The target is an ACT domain-containing protein from Alphaproteobacteria.

Target sequence: MATSNTNTGEAGTPENDGAPPVACFSVLTEADPSAVPRVLEIFALRDLIPSQIHVTRSGGDNVRAPESELTIDVQVSGVGRDASEAIARKLRAIICVHSVLTSERQPHSSL

Starting nanobody, numbered sequentially along its chain: QVQLQESGGGLVQPGGSLRLSCAASGTTISLTIMGWYRQAPGKERELVASIGPSGSTDYAESVEGRFTISRDNVKNTLYLQMNSLKPEDTAMYYCRDLRTRSWGQGTQVTVSS

Structure prediction before any mutation:
Amino acid sequence: MATSNTNTGEAGTPENDGAPPVACFSVLTEADPSAVPRVLEIFALRDLIPSQIHVTRSGGDNVRAPESELTIDVQVSGVGRDASEAIARKLRAIICVHSVLTSERQPHSSL
Amino acid sequence: QVQLQESGGGLVQPGGSLRLSCAASGTTISLTIMGWYRQAPGKERELVASIGPSGSTDYAESVEGRFTISRDNVKNTLYLQMNSLKPEDTAMYYCRDLRTRSWGQGTQVTVSS
Repeated sequence: MATSNTNTGEAGTPENDGAPPVACFSVLTEADPSAVPRVLEIFALRDLIPSQIHVTRSGGDNVRAPESELTIDVQVSGVGRDASEAIARKLRAIICVHSVLTSERQPHSSL
Repeated sequence: QVQLQESGGGLVQPGGSLRLSCAASGTTISLTIMGWYRQAPGKERELVASIGPSGSTDYAESVEGRFTISRDNVKNTLYLQMNSLKPEDTAMYYCRDLRTRSWGQGTQVTVSS
């Protein structure tokens, strides 16, 4: 019996050659109390630790209005293009999600 | 101390089925992200399937539609039902508690062509 409590299989951790690109997801959802946990679980199920998570509620003056929305911005390193597309598909399948925009940035760009 | 014990591996023909089990103690598997990883000879470990507290699951593309992760919260046991096995599925399979980074010892699955 082998015990394995080592930190192997780290997702999103760079292994070679400089910093990996950063995958960015902008998720627009209904202002539903379950939206943020459901969105973030998609990343957790893939053993991904986001580098940044920002949530903004639009329509804050009308928090009781049924059209209030959340923008959930998630950044994660070390996710390839195919994996990013798979994540986006899973996010779009969440009932309260209206749209998902994906992009990629380089961590050392002079932006 | 988290302890994870995998079982259910073995030798199977292509197209066959196996069910892996992972008995857990020292953690409540319904409150964490649990996953199955595999490592084929000469390759890195890869996440194969995961299940979260909500019951939501995710699968590697290579196994989706063929493998099913599940759990029994009373027995505190994680399962992986593997159907339509292919030689490419040959690997050591490990269960893992992703929150605490604990691993089991692994169980070997061999699919002979």

Every structure and binding outcome here comes from prediction, not measurement.

## Step 1: G52K+S54V

In the binder's CDR2, G52 grazes target E41 and L45, and S54 hydrogen-bonds to E41. Is predicted binding better after G52K+S54V, or not?

It is far worse, so the starting design remains the parent sequence. The variant has no reliable placement. Lysine may crowd the space glycine leaves, and valine cannot make serine's hydrogen bond.

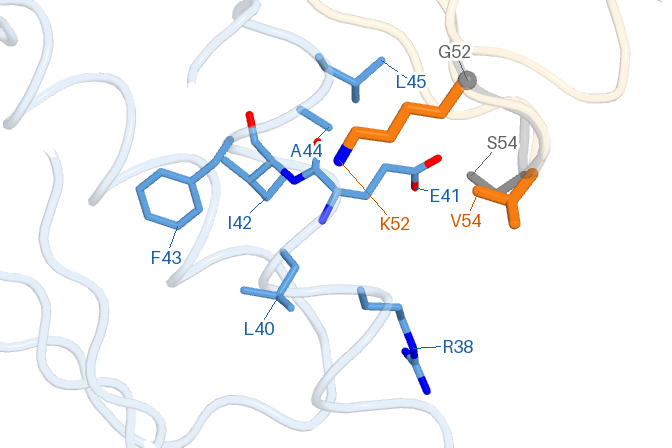
G52K+S54V laid onto the parent pose, with old side chains gray, new ones orange and target residues, including E41 and L45, blue. Only one of the repeated predictions is pictured each time, with dashes for its possible hydrogen bonds; some don't hold up in repeat predictions, and the text doesn't count them.

## Step 2: I51F

Binder I51, in CDR2, only brushes target L45. What is the verdict on I51F?

Neutral in the prediction, and it is not kept. The pose shifts, but phenylalanine also just brushes L45, suggesting that this side chain contributes little.

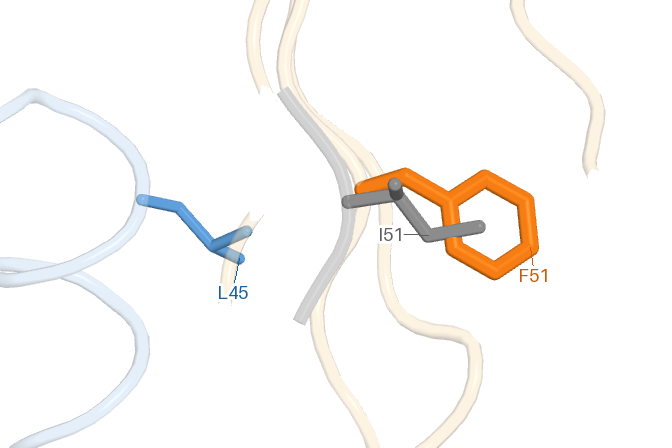
I51F beside target L45.

## Step 3: S50A+G52T

Binder S50, in CDR2, rests against target L45 and hydrogen-bonds to its backbone, while G52 skims E41 and L45. Does S50A+G52T cost any binding?

Yes, the predicted loss is large, and the pair is dropped. No convincing complex forms. Alanine lacks the bonding hydroxyl and threonine adds bulk, so either could be responsible.

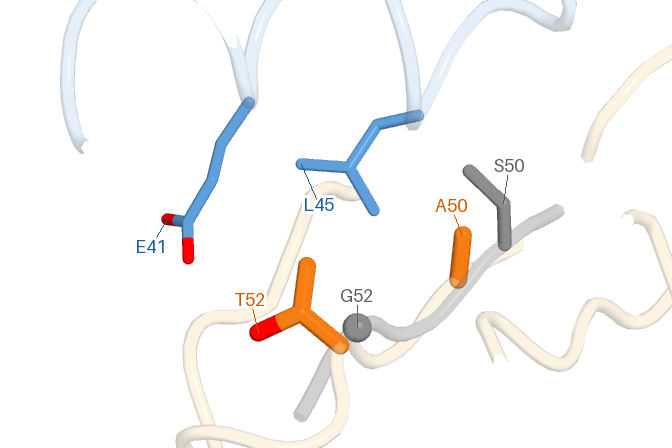
S50A+G52T beside target E41 and L45.

## Step 4: S50K

Binder S50 bonds to the backbone of target L45. Is binding better after S50K alone?

No, it is predicted to be far worse, and serine stays. The binder finds no dependable pose, probably because a long, charged side chain cannot replace a small hydroxyl so close to the target.

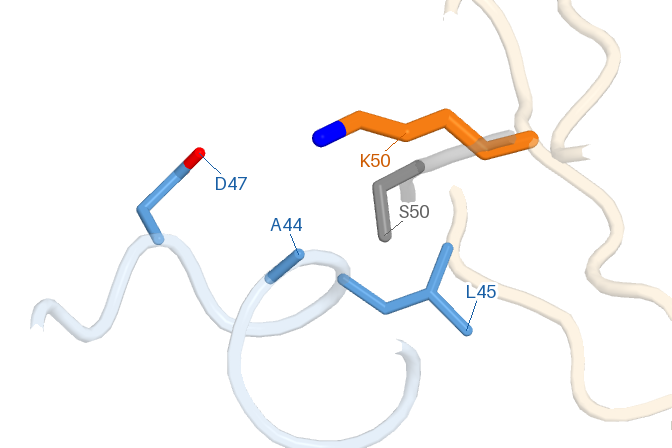
S50K near target A44, L45 and D47.

## Step 5: R96Q+R101L

In the binder's CDR3, R96 forms a salt bridge with target D47, while R101 has no lasting contact. What is the verdict on R96Q+R101L?

Detrimental to predicted binding, so both arginines stay. Neither new residue steadily touches the target. The lost salt bridge is the likelier cause, though it is not tested alone.

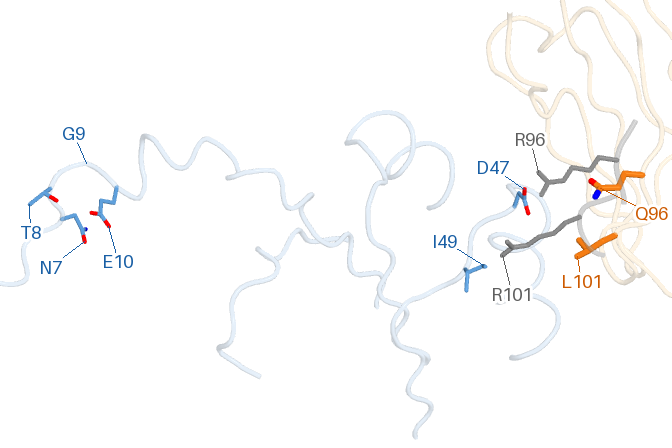
R96Q+R101L with target residues including D47 and I49.

## Step 6: L98N

Binder L98, in CDR3, lies against target D47. Does L98N cost anything?

No, predicted binding roughly holds, though the substitution is not adopted. Asparagine lightly touches target A44 and D47, and binder D58 loses its salt bridge to target K90. Neither that bridge nor leucine's packing seems essential.

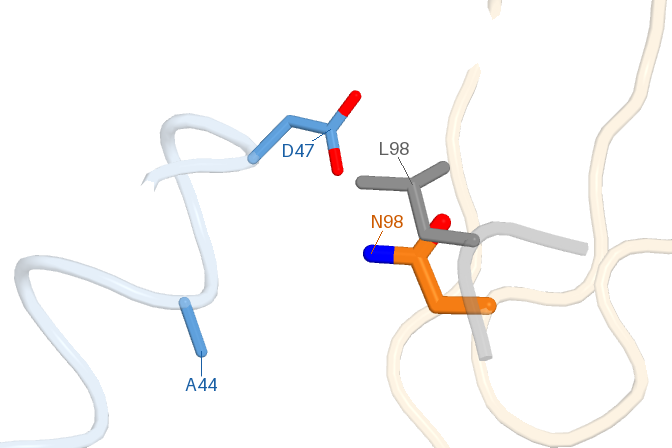
L98N beside target A44 and D47.

## Step 7: S54L+T100A

Binder S54 hydrogen-bonds to target E41, while T100, in CDR3, makes no stable contact. Is binding better after S54L+T100A, or not?

Better, by prediction, and this becomes the parent sequence. Leucine packs against target P37, R38 and E41, and makes a backbone hydrogen bond to E41. Binder A100 stays unengaged, so leucine covering the helix is the likely, though unisolated, cause.

The pose also shifts. Binder S56 gains packing and a backbone hydrogen bond with target E41, and binder D58 meets target L45. Binder Y37, L47 and D58 lose their respective links to target D47, R46 and K90.

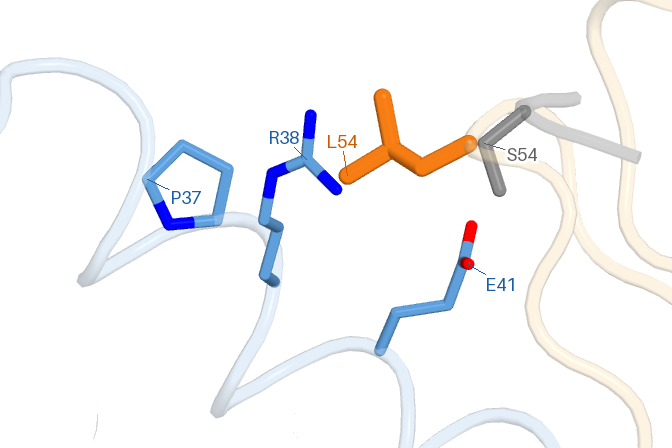
S54L beside target P37, R38 and E41.

## Step 8: S50G+L54K

Binder S50 bonds to target L45's backbone, and binder L54 covers target P37, R38 and E41. Does S50G+L54K cost any binding?

Yes, a great deal in the prediction, and the pair is discarded. No trustworthy pose emerges. Glycine removes the hydroxyl, and lysine may be repelled by target R38.

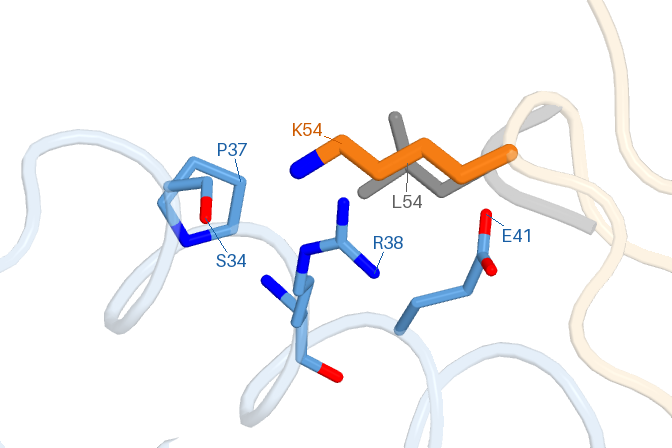
L54K laid onto the parent pose near target P37, R38 and E41.

## Step 9: I51M+L54F

Binder I51 grazes target L45, while binder L54 sits on target P37, R38 and E41. What is the verdict on I51M+L54F?

Strongly detrimental as computed, so neither is kept. Both new residues make the same contacts as the old ones, leaving the drop unexplained.

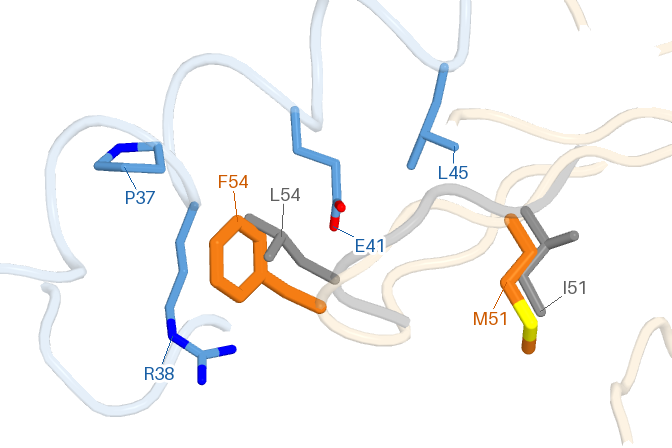
I51M+L54F with target P37, R38, E41 and L45.

## Step 10: S50F+T57D

In the binder's CDR2, S50 bonds to target L45, and T57 makes a backbone hydrogen bond to target K90. Does S50F+T57D improve binding?

No, the prediction is far worse, and the parent sequence stands. Phenylalanine touches L45 without the hydrogen bond, while aspartate adds a salt bridge to K90. The pose shifts, moving binder D58's packing from target L45 and R46 to K90. The bulky ring may disrupt more than the new bridge repays.

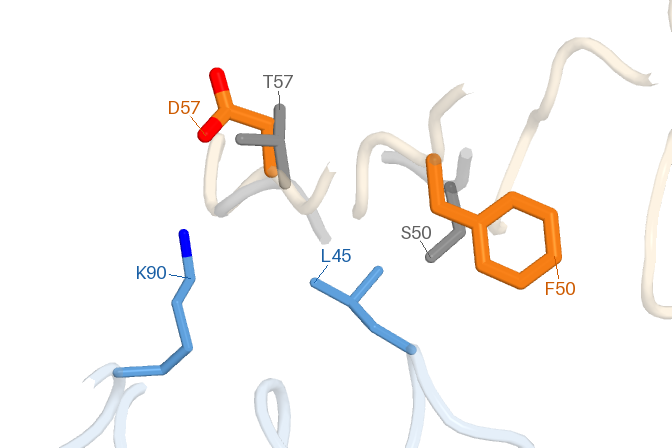
S50F+T57D beside target L45 and K90.

## Step 11: G52A+L98Y

Binder G52 skims target E41 and L45, and binder L98 now only brushes target A44. What is the verdict on G52A+L98Y?

Heavily detrimental to modelled binding, so both are dropped. Alanine presses on E41 and L45, tyrosine meets target D47, and binder R96 regains its bridge to D47. However, binder L54 leaves target R38, and binder S56 loses its backbone bond to E41. Even a methyl group at position 52 may push CDR2 out of place.

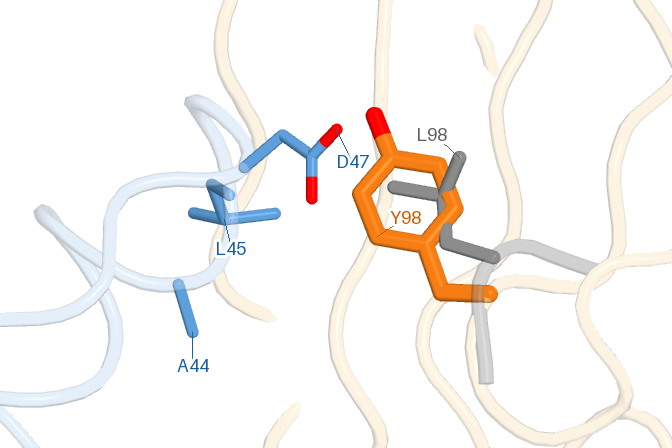
L98Y near target A44, L45 and D47.

## Step 12: G52N+L54Y

Binder G52 lies just beside target E41 and L45, with binder L54 against target P37, R38 and E41. Does G52N+L54Y cost anything?

Yes, predicted binding falls sharply, and the parent sequence is retained. The variant cannot be placed reliably, perhaps because the larger side chains crowd the helix.

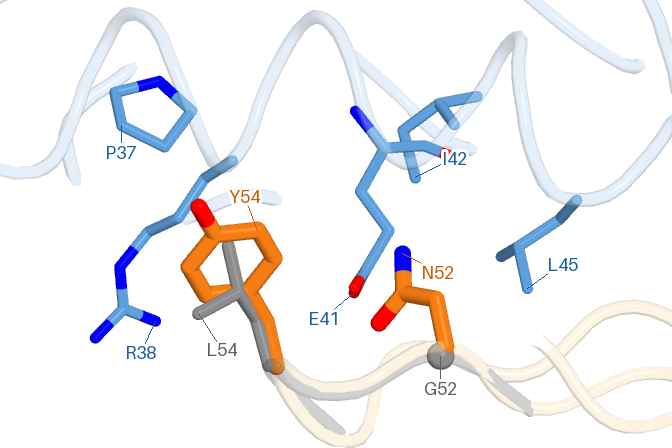
G52N+L54Y laid onto the parent pose near target P37, R38, E41 and L45.

## Step 13: I51F+T57Q

Binder I51 hardly reaches target L45, and binder T57 has a backbone bond to target K90. Is binding better after I51F+T57Q, or not?

It is about unchanged in the prediction, so neither is carried forward. Both contacts persist, as seems reasonable for a glancing touch and a bond involving backbone.

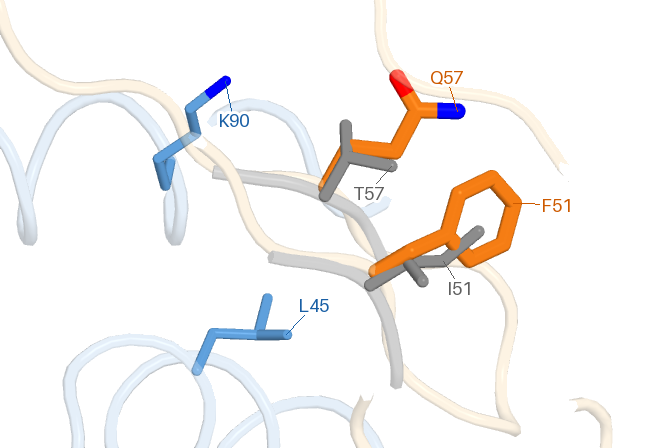
I51F+T57Q beside target L45 and K90.

## Step 14: P53A+L54D

In the binder's CDR2, P53 brushes target E41, and L54 covers target P37, R38 and E41. What is the verdict on P53A+L54D?

Severely detrimental by prediction, and the pair is set aside. No credible pose remains. E41 may repel aspartate, and losing proline may loosen the loop.

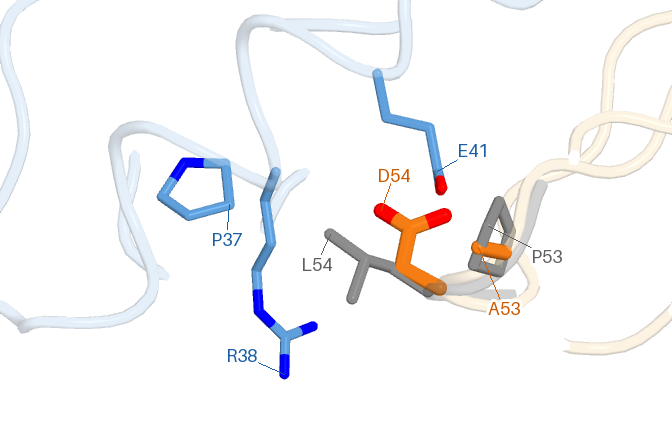
P53A+L54D laid onto the parent pose near target P37, R38 and E41.

## Step 15: G52K+L54I

Binder G52 grazes target E41 and L45, while binder L54 rests on the same helix. Does G52K+L54I cost any binding?

Yes, the computed loss is large, and neither is kept. The complex has no well-defined arrangement. Isoleucine is the milder substitution, so suspicion falls on lysine: every variant replacing G52 fares badly, though always alongside another substitution.

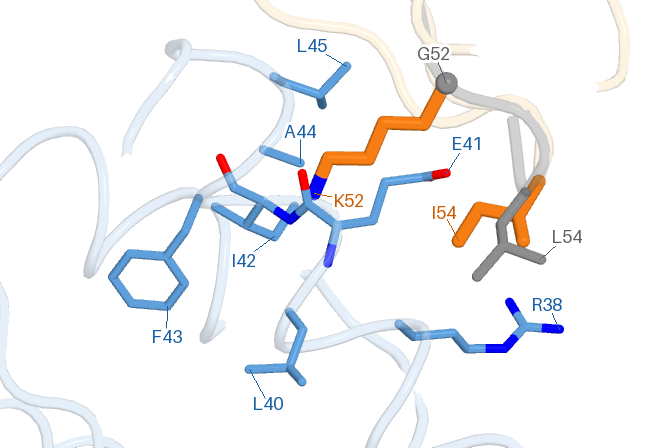
G52K+L54I laid onto the parent pose near target R38, E41 and L45.

## Step 16: S56Y

Binder S56, in CDR2, touches target E41 and makes both side-chain and backbone hydrogen bonds with it. Is binding better after S56Y?

Yes, it is predicted to be better, and Y56 joins the parent sequence. Tyrosine keeps the backbone bond, spreads over target R38, E41, I42 and I94, and hydrogen-bonds to R38. Binder I33 reaches E41, and framework Y37 and L47 recover their contacts with target D47 and R46. The ring probably buries hydrophobic surface beyond serine's reach.

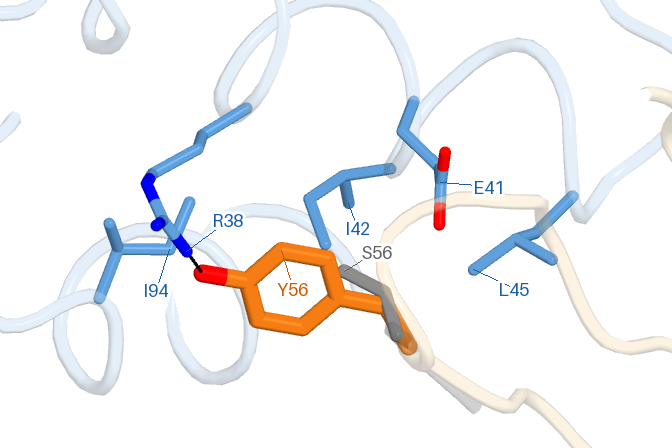
S56Y among target R38, E41, I42 and I94.

## Step 17: L54R

Binder L54 lies across target P37, R38 and E41. What is the verdict on L54R?

Strongly detrimental to predicted binding, so leucine stays. Although arginine could in principle pair with E41, no reliable pose appears. Its length, or its charge beside R38, may be the obstacle.

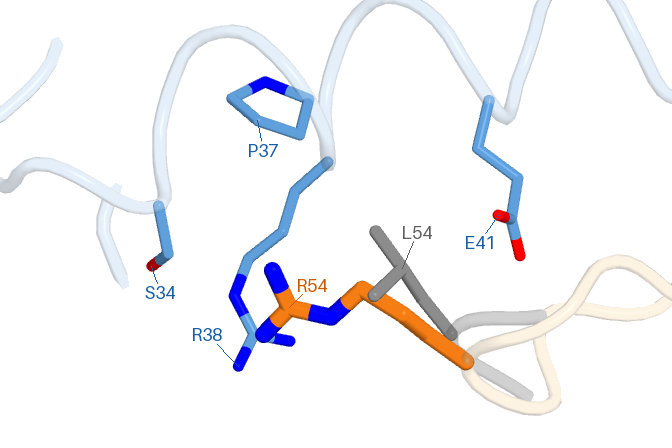
L54R laid onto the parent pose near target P37, R38 and E41.

## Step 18: I33V+L98F

Binder I33, in CDR1, contacts target E41, A44 and L45, and binder L98 again rests on target D47. Does I33V+L98F cost anything?

No, it gains predicted binding, and both are kept. Valine retains A44 and L45 but releases E41, while phenylalanine lies against D47. Binder R96 regains its salt bridge to D47, and binder Y56 loses its hydrogen bond to target R38. The pair may seat CDR3 better, but neither can be credited alone.

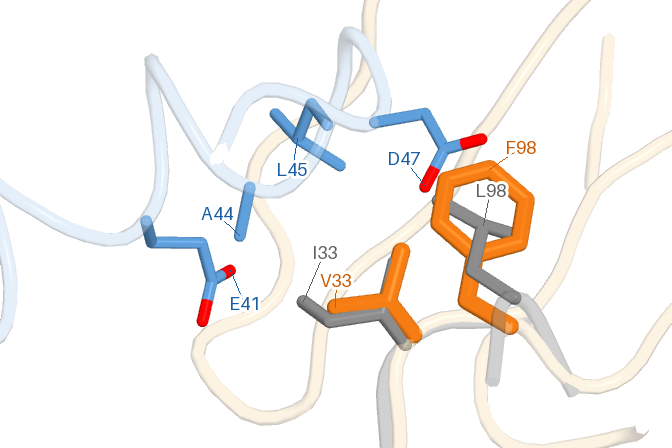
I33V+L98F with target E41, A44, L45 and D47.

## What this target wants

The best design carries I33V+S54L+S56Y+L98F+T100A and is predicted to bind far better than the start.

Its sequence: QVQLQESGGGLVQPGGSLRLSCAASGTTISLTVMGWYRQAPGKERELVASIGPLGYTDYAESVEGRFTISRDNVKNTLYLQMNSLKPEDTAMYYCRDFRARSWGQGTQVTVSS

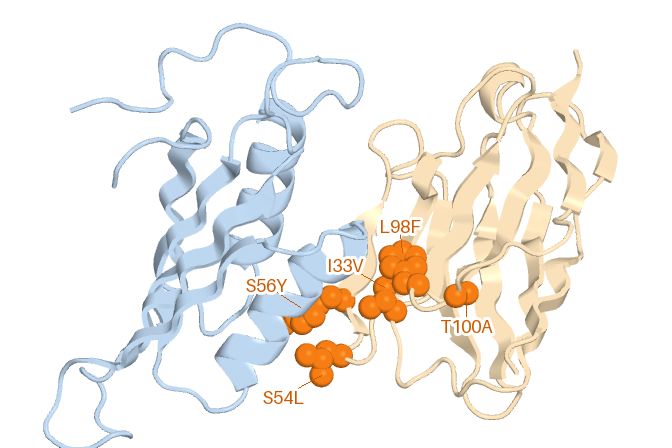
The final complex, with the target pale blue, the binder pale orange and side chains that differ from the start as orange spheres.

The predictions favor a CDR2 fitted closely to the target helix from P37 to R46. On the binder, that means serine at 50 to bond with target L45's backbone, glycine at 52 where room seems scarce, leucine at 54 over target P37, R38 and E41, and tyrosine at 56 reaching target I42 and I94.

Around this core, binder V33 covers target A44 and L45, binder D58 pairs with target R46, and binder L47 packs against that same arginine. Target D47 receives a hydrogen bond from binder Y37, a salt bridge from R96 and packing from F98. Binder positions 51, 57 and 98 tolerate some variation.

The predictions argue against replacing binder S50, enlarging G52, putting charged or aromatic residues at 54, or removing R96's charge, although among these only S50K and L54R are tested alone.